# Designing a minibinder against GL18286

How can a small protein grip a surface that mixes strands, helices and loops, with greasy side chains lying among charged ones? Burying nonpolar groups is favorable, but every polar group stripped of water needs a new partner. This is the problem posed by our target, GL18286 from Neoptera.

The target sequence, possibly one domain of the protein: MSSGKILPRRQAVPVLYTRGTHYEVGFDMGRTFGSMIKNFLLLSKPLIETYLPLYQSPKGKQIYNETLESVKDSFPQYIRELEGVADGAEVEFHKVRIAYR

The starting minibinder, 92 residues long: SLRRLRRRFRRRLRALAREHPRAQLGLAAEPDPDGDRIIVHLSVRKPIDPDDDSEVEPWIFAFVFNLDGEDGDPTEDEFVEESIAAVERALQ

Here is the predicted structure of the unmutated complex.
Amino acid sequence: MSSGKILPRRQAVPVLYTRGTHYEVGFDMGRTFGSMIKNFLLLSKPLIETYLPLYQSPKGKQIYNETLESVKDSFPQYIRELEGVADGAEVEFHKVRIAYR
Amino acid sequence: SLRRLRRRFRRRLRALAREHPRAQLGLAAEPDPDGDRIIVHLSVRKPIDPDDDSEVEPWIFAFVFNLDGEDGDPTEDEFVEESIAAVERALQ
């Protein structure tokens, strides 16, 4: 196994099995994959260079909130799962929501 | 490439979703930090109770596509087929 590798060269078995409410499942996923999630968020150039700066502007924040409300109305369990993921990975919800648009 | 691999998996998962309309299938594919492999996560959610969506029971697989090409490594075609076969078995 290479130094620093999380997964072996030929991993093909389940790496996570979980069951529960959407929040609980999200939390388990965020806890299990937290390092991968944080690394993805730090390395995503569209997120860092475009979407987070836009989110910080008043108009961008308005669009974010309107879009979030629309998704909550249509897919509430998806939002609960994302809340769990953010909490389990110990990252801010808006970063997960924007990255997983 | 990463984009080609994502496109191939998304196409295959759409076909599986048509065959298994009650299942939810997910894809996440990213390079590892060293850049020598691609990690593909595939998720399968089958309903526990088709009348109640309050609880879920996901299975998450991680598949490793090694870019350094050692003997015994699957080709891109073989990698996609083998990964999808594991998802198909979970759908049984």

All structures and changes in binding described here are computed rather than measured. Each trial mutates the working design, the best so far, and only improvements are carried forward. The starting binder cannot be placed reliably on the target.

## Trial 1

Carrying D36I+R45Q+I48M+D68E, the binder is predicted to bind worse than the starting design. Binder position 45 lies in strand 2 and the others in loops. Neither version docks convincingly, so contacts cannot explain the decline.

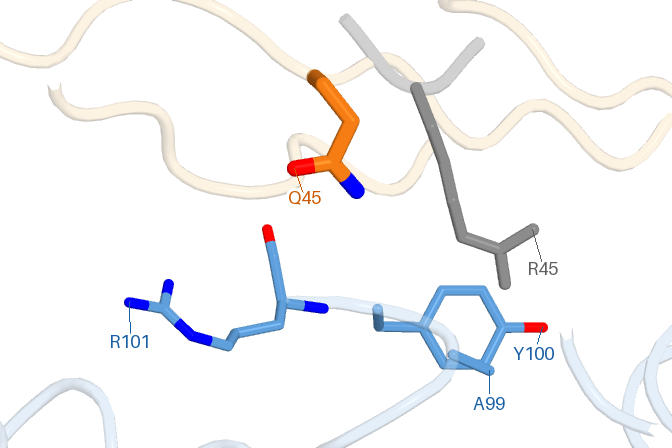
R45Q near target Ala99, Tyr100 and Arg101, with the old binder laid onto the new pose (old side chain gray, new orange, target residues blue). Here and below, any dashes link polar atoms that lie close in one sampled model; a bond that most other predictions lack is treated as absent in the text.

## Trial 2

Applied to the working design, Q24T+A28V+H41W+P58L is predicted to favor binding strongly. A defined complex now emerges. Binder Trp41, in strand 2, rests against target Phe33 and Met36. Binder Leu58, in strand 3, touches target Thr18 and Val25 and forms a backbone hydrogen bond with Thr18.

Proline lacks an amide hydrogen, so replacing it plausibly permits strand pairing. Binder Thr24 and Val28, in strand 1, make no lasting target contact but might affect the fold. No mutation can be credited alone, and all four are kept.

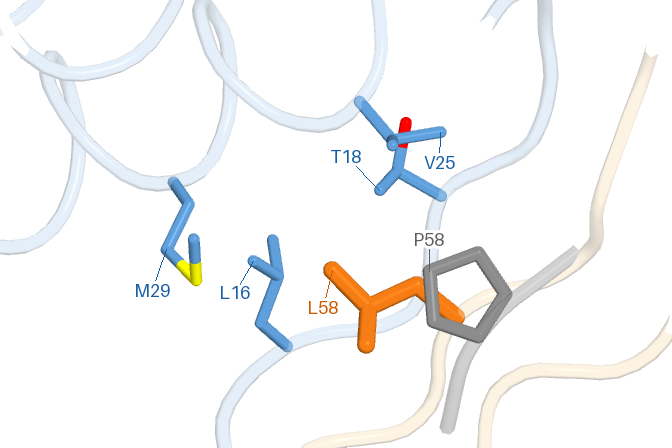
P58L with target Leu16, Thr18, Val25 and Met29.

## Trial 3

Once D36Y+E55R+N66L+E70H is introduced, the binder is expected to hold the target more loosely. Binder loop residues Asp36 and Glu70 give up salt bridges to target Lys5 and Arg9, respectively, and Asn66 in strand 3 gives up hydrogen bonds to that arginine. Binder Arg55 brings positive charge near target Arg19. Poorer charge matching probably outweighs the contacts gained elsewhere.

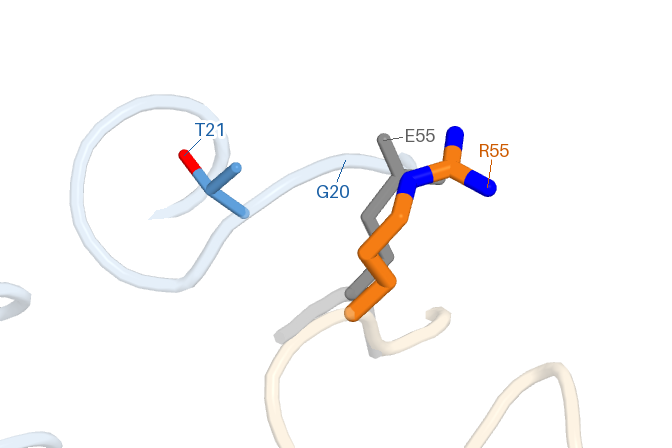
E55R beside target Gly20 and Thr21.

## Trial 4

With D53R+V56Y+W59Y+V64E, predicted binding resembles that of the working design. In binder strand 3, Tyr56 adds a hydrogen bond to target Glu81, while Tyr59 and Glu64 lose touch with target Pro14 and Leu7. The binder backbone at loop position 53 switches its hydrogen bond from target His22 to Gln77. Gains and losses may cancel.

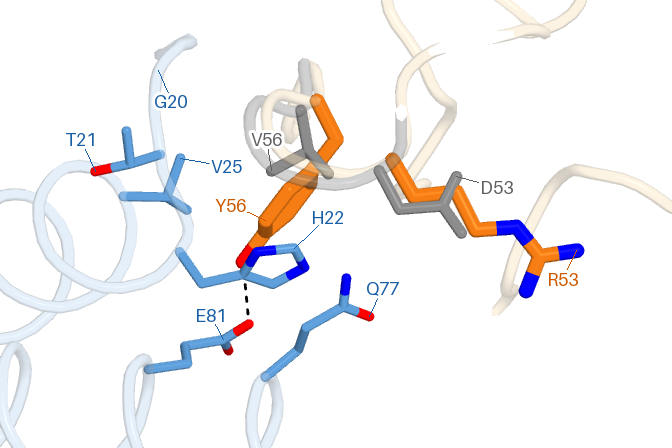
V56Y and D53R with target His22, Val25, Gln77 and Glu81.

## Trial 5

In the working design, R45L+E70A is computed to be neutral for binding. Two salt bridges disappear: binder Arg45 to target Glu81, and binder Glu70 to target Arg9. Such pairs may be worth little here, since water also solvates the separated charges well.

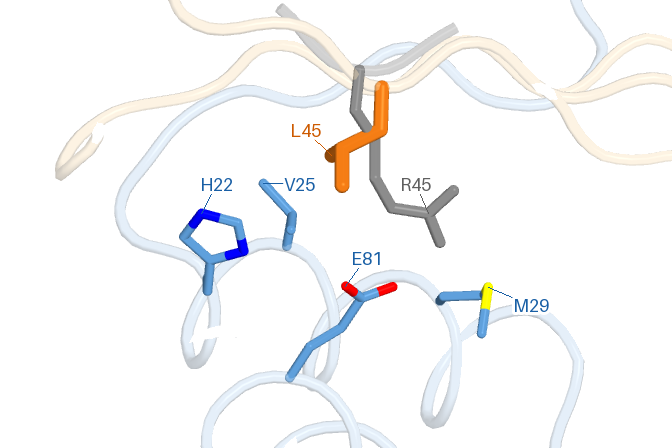
R45L with target His22, Val25, Met29 and Glu81.

## Trial 6

Once A62R+E81I is in place, the binder is predicted to bind more tightly. In binder strand 3, Arg62 retains alanine's contact with target Val15 but not Leu7, and neighboring Phe63 gains contact with target Ala12. The binder's own residue 81, in helix 2, has no persistent target contact before or after. These small changes do not clearly explain the gain. Both mutations join the working design.

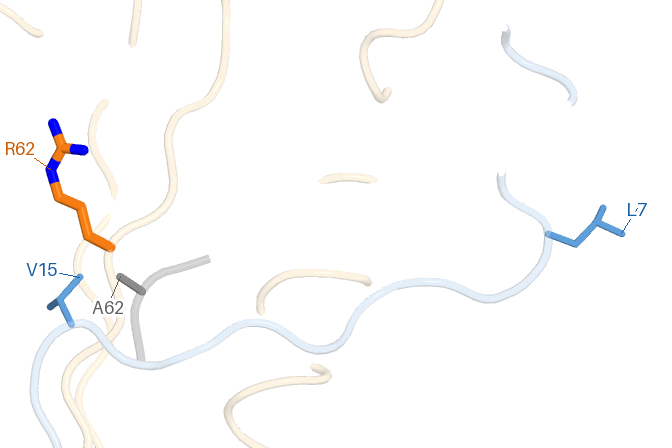
A62R with target Leu7 and Val15.

## Trial 7

Carrying R45Y+E55Q+V56K+F63W, the binder has weaker predicted binding than the working design. Target Glu81 now hydrogen-bonds to binder Tyr45 and takes binder Lys56 as its salt-bridge partner. Binder Trp63 meets target Arg10 and Gln11 instead of Ala12, while binder Gln55 preserves the old contacts. One possible cost is replacing a strand-favoring valine with a charged residue beside nonpolar target Val25.

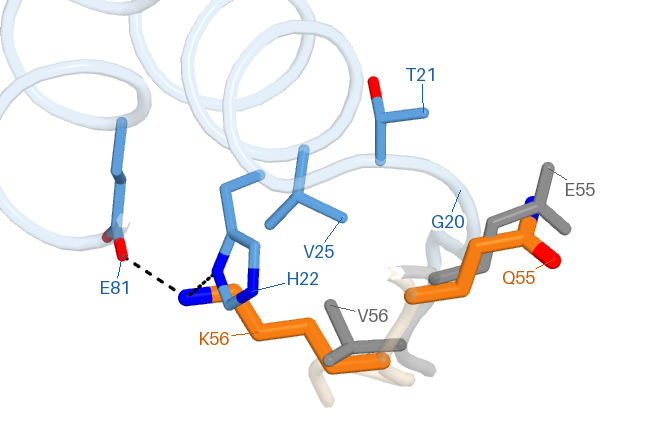
V56K and E55Q with target Gly20, Thr21, His22, Val25 and Glu81.

## Trial 8

Applied to the working design, S54Y+L58Q+F61L+R62Y is predicted to disfavor binding strongly. Binder Gln58 keeps the backbone bond but loses leucine's packing against target Thr18, Val25 and Met29. The binder shifts, its Leu61 lacks the contact with target Val13, and its Ile60 stops packing against target Val15. A polar amide probably suits this greasy patch poorly, though the other mutations may contribute.

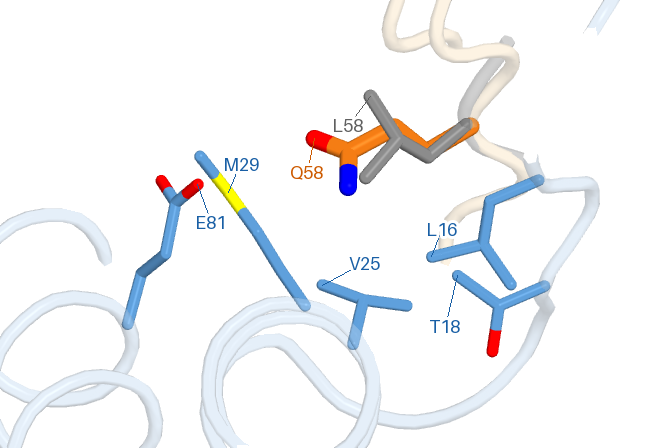
L58Q with target Leu16, Thr18, Val25 and Met29.

## Trial 9

Once L58Y+F63M is introduced, the modelled binder holds the target more loosely. Binder Tyr58 still reaches target Thr18 and Met29 but misses Val25, whereas binder Met63 preserves contact with target Ala12. This suggests that a flat ring fits position 58 less well than branched leucine.

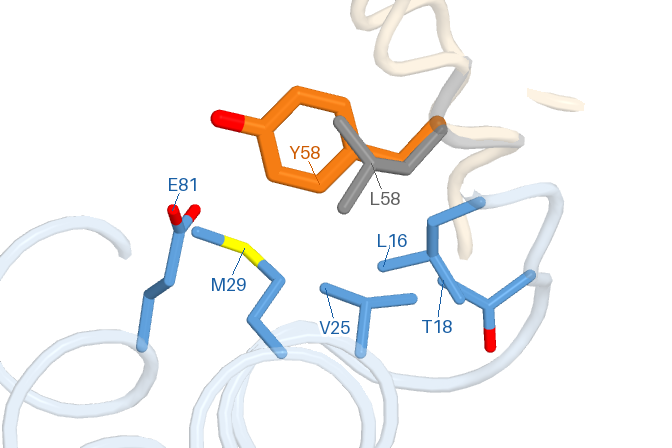
L58Y with target Thr18, Val25 and Met29.

## Trial 10

Carrying R45Q+F63L+E82D+R89K, the binder is expected to bind like the working design. Binder Gln45 replaces the salt bridge to target Glu81 with a hydrogen bond. In binder helix 2, Asp82 trades a bridge to target Arg9 for contact with Arg10. Binder Leu63 and Lys89 only graze target Ala12 and Gln11. The original contacts appear replaceable.

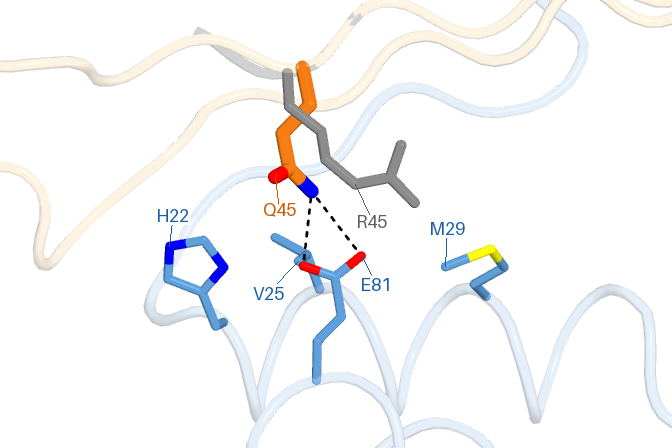
R45Q with target His22, Val25, Met29 and Glu81.

## Trial 11

Added to the working design, E55A+E82K leaves predicted binding about the same. Binder Ala55 scarcely reaches target Gly20 and Thr21, where glutamate rested, and binder Lys82 forfeits the bridge to target Arg9. Tolerance of a charge reversal suggests that this bridge contributes little.

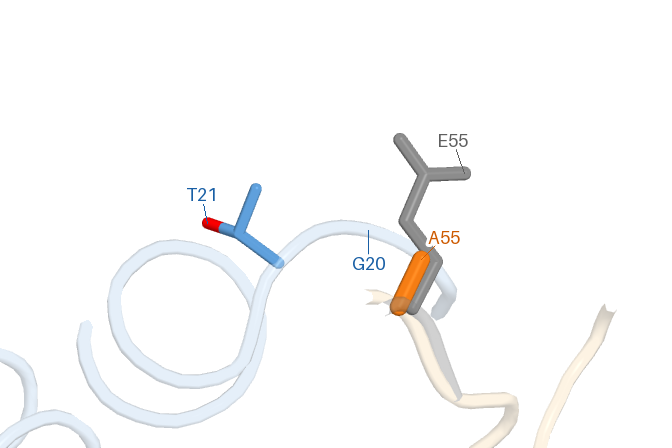
E55A beside target Gly20 and Thr21.

## Trial 12

With D53Q+R89S in place, the binder is predicted to bind as before. Binder residue 53 bonds to target His22 through its backbone, which glutamine supplies just as aspartate does. The short binder Ser89 largely loses arginine's contact with target Gln11, at no evident cost.

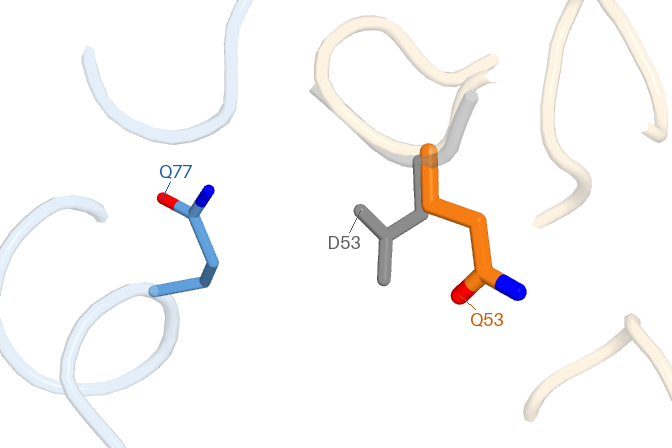
D53Q near target Gln77.

## Trial 13

Carrying R45P+A86E, the binder is predicted to bind far worse than the working design. Beforehand, binder Arg45 pairs with target Glu81, and binder Ala86, in helix 2, brushes target Ala12. Afterward, there is no reliable complex to inspect. Since trials 5 and 10 tolerate losing that salt bridge, likelier causes are proline disrupting strand 2, glutamate crowding position 86, or both.

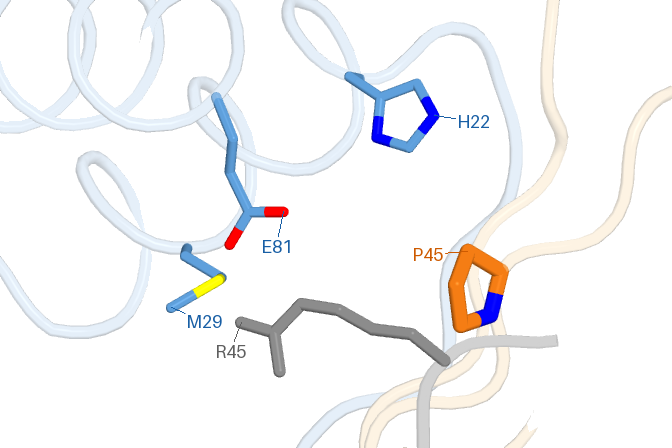
R45P near target His22, Met29 and Glu81, with the variant laid onto the earlier design's pose.

## Trial 14

Applied to the working design, R45V+D53F+A86Y+R89N sharply weakens computed binding. Binder Tyr86 presses against target Ala12, and the binder shifts. Its Val45, Phe53 and Asn89 lose the salt bridge to target Glu81, hydrogen bond to His22 and packing against Gln11, respectively. Those three positions tolerate other substitutions, so suspicion falls on bulk at 86, although that change is not isolated.

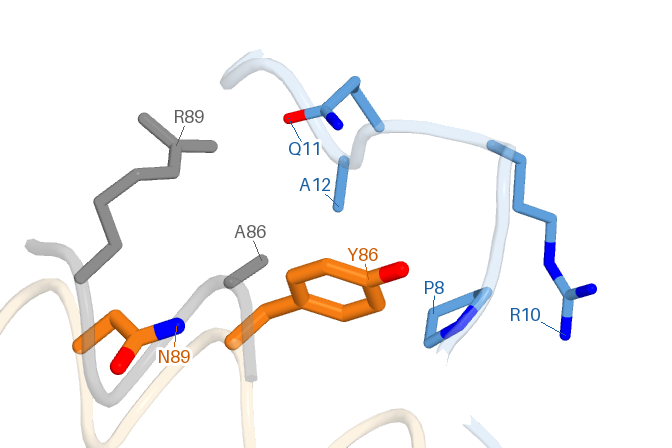
A86Y and R89N with target Pro8, Arg10, Gln11 and Ala12.

## Trial 15

Once R45K+R89N is introduced, predicted affinity stays much the same. Binder Lys45 conserves the positive charge and the bridge to target Glu81. Binder Asn89 again loses target Gln11, making it an unlikely sole cause of the drop in trial 14.

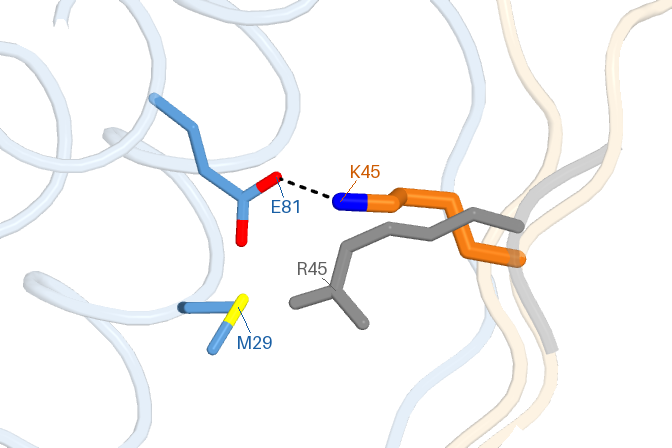
R45K with target Met29 and Glu81.

## Trial 16

Bearing D53R+E82R, the binder is computed to bind like the working design. Binder Arg53 retains the backbone bond to target His22, while binder Arg82 loses the bridge to target Arg9. Neither position seems to need an acid.

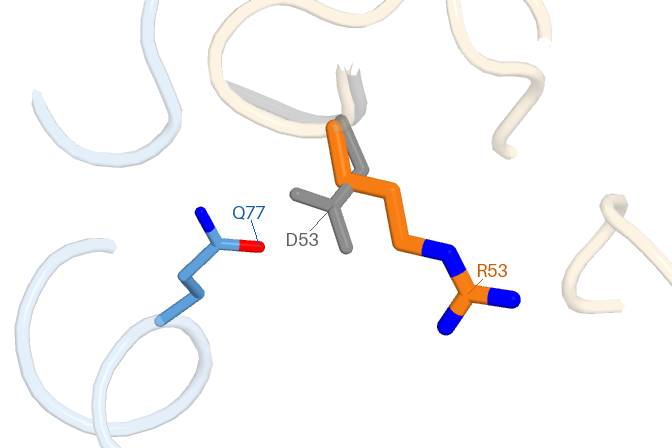
D53R near target Gln77.

## Trial 17

Applied to the working design, W41V+S54G+W59F+I60V is predicted to disfavor binding. All four side chains shrink. Binder Val41 no longer reaches target Phe33 and Met36, binder Phe59 loses target Pro14, and binder Val60 loses target Met29 while keeping its backbone bonds. Binder loop position 54 remains marginal. The combined loss of nonpolar burial is the probable cost.

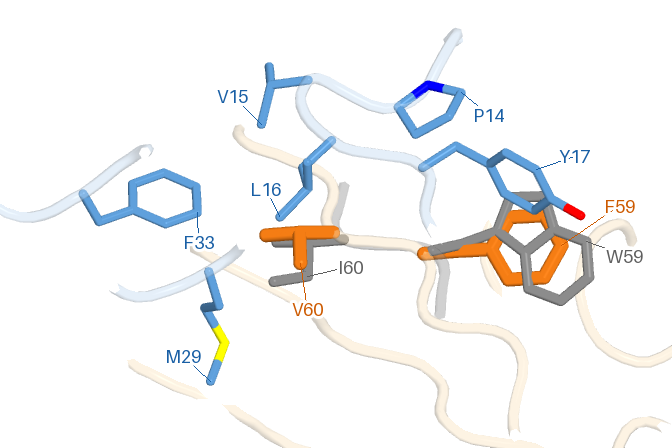
I60V and W59F with target Pro14, Tyr17, Met29 and Phe33.

## Trial 18

Once W41H+V56I is in place, the binder is expected to bind as before. Binder Ile56 preserves valine's backbone bond to target Gly20 and its packing against His22 and Val25. Binder His41, the starting residue, merely brushes target Phe33. Tryptophan thus looks dispensable, which indirectly points toward P58L in trial 2 and the strand 3 mutations in trial 17.

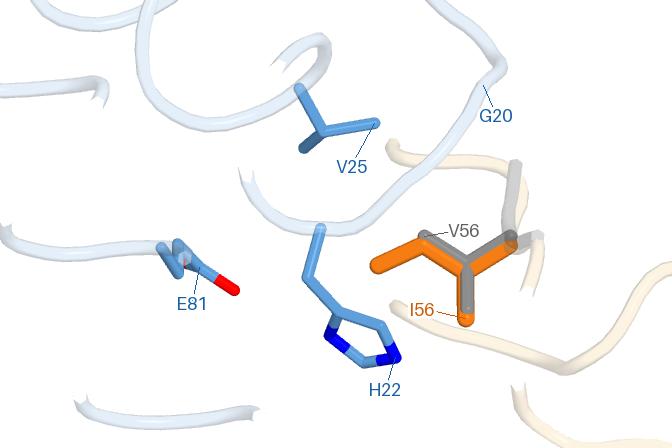
V56I with target Gly20, His22, Val25 and Glu81.

## What this target wants

The best design comes from trial 6 and carries Q24T+A28V+H41W+P58L+A62R+E81I. It is predicted to bind far better than the start, with a confidently modelled interface.

Its sequence: SLRRLRRRFRRRLRALAREHPRATLGLVAEPDPDGDRIIVWLSVRKPIDPDDDSEVELWIFRFVFNLDGEDGDPTEDEFVIESIAAVERALQ

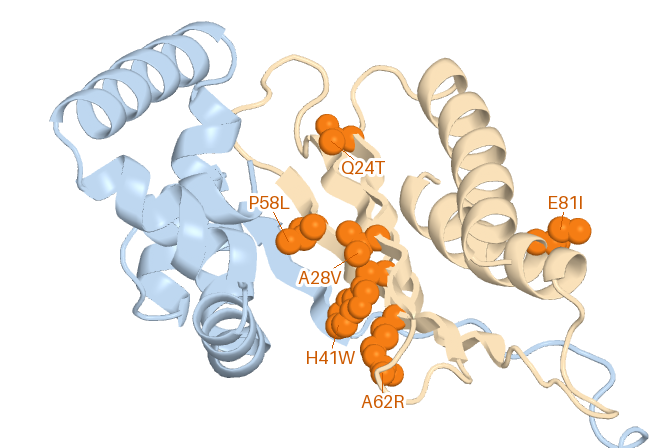
The final complex, target pale blue and binder pale orange, with side chains that differ from the start as orange spheres.

The predictions favor a binder strand that pairs with the target's backbone: binder Val56 with target Gly20, Leu58 with Thr18, and Ile60 with Val15 and Leu16. Nonpolar side chains cover the adjoining helix, with leucine preferred at 58, isoleucine apparently suited to 60, and valine, isoleucine or tyrosine accepted at 56. The binder's aromatic Trp59 and Phe61 cover target Val13, Pro14 and Tyr17. Binder Arg62 and Ile81 are favored as a pair, for unclear reasons.

Binder positions 41, 45, 53, 82 and 89 allow variety, and individual salt bridges appear expendable. With the caution that these mutations come in groups, the predictions argue against proline in the binder's interface strands, glutamine or tyrosine at 58, lysine at 56, and large residues at 86. They also disfavor trimming several nonpolar contacts together or removing several partners of the target's basic residues at once.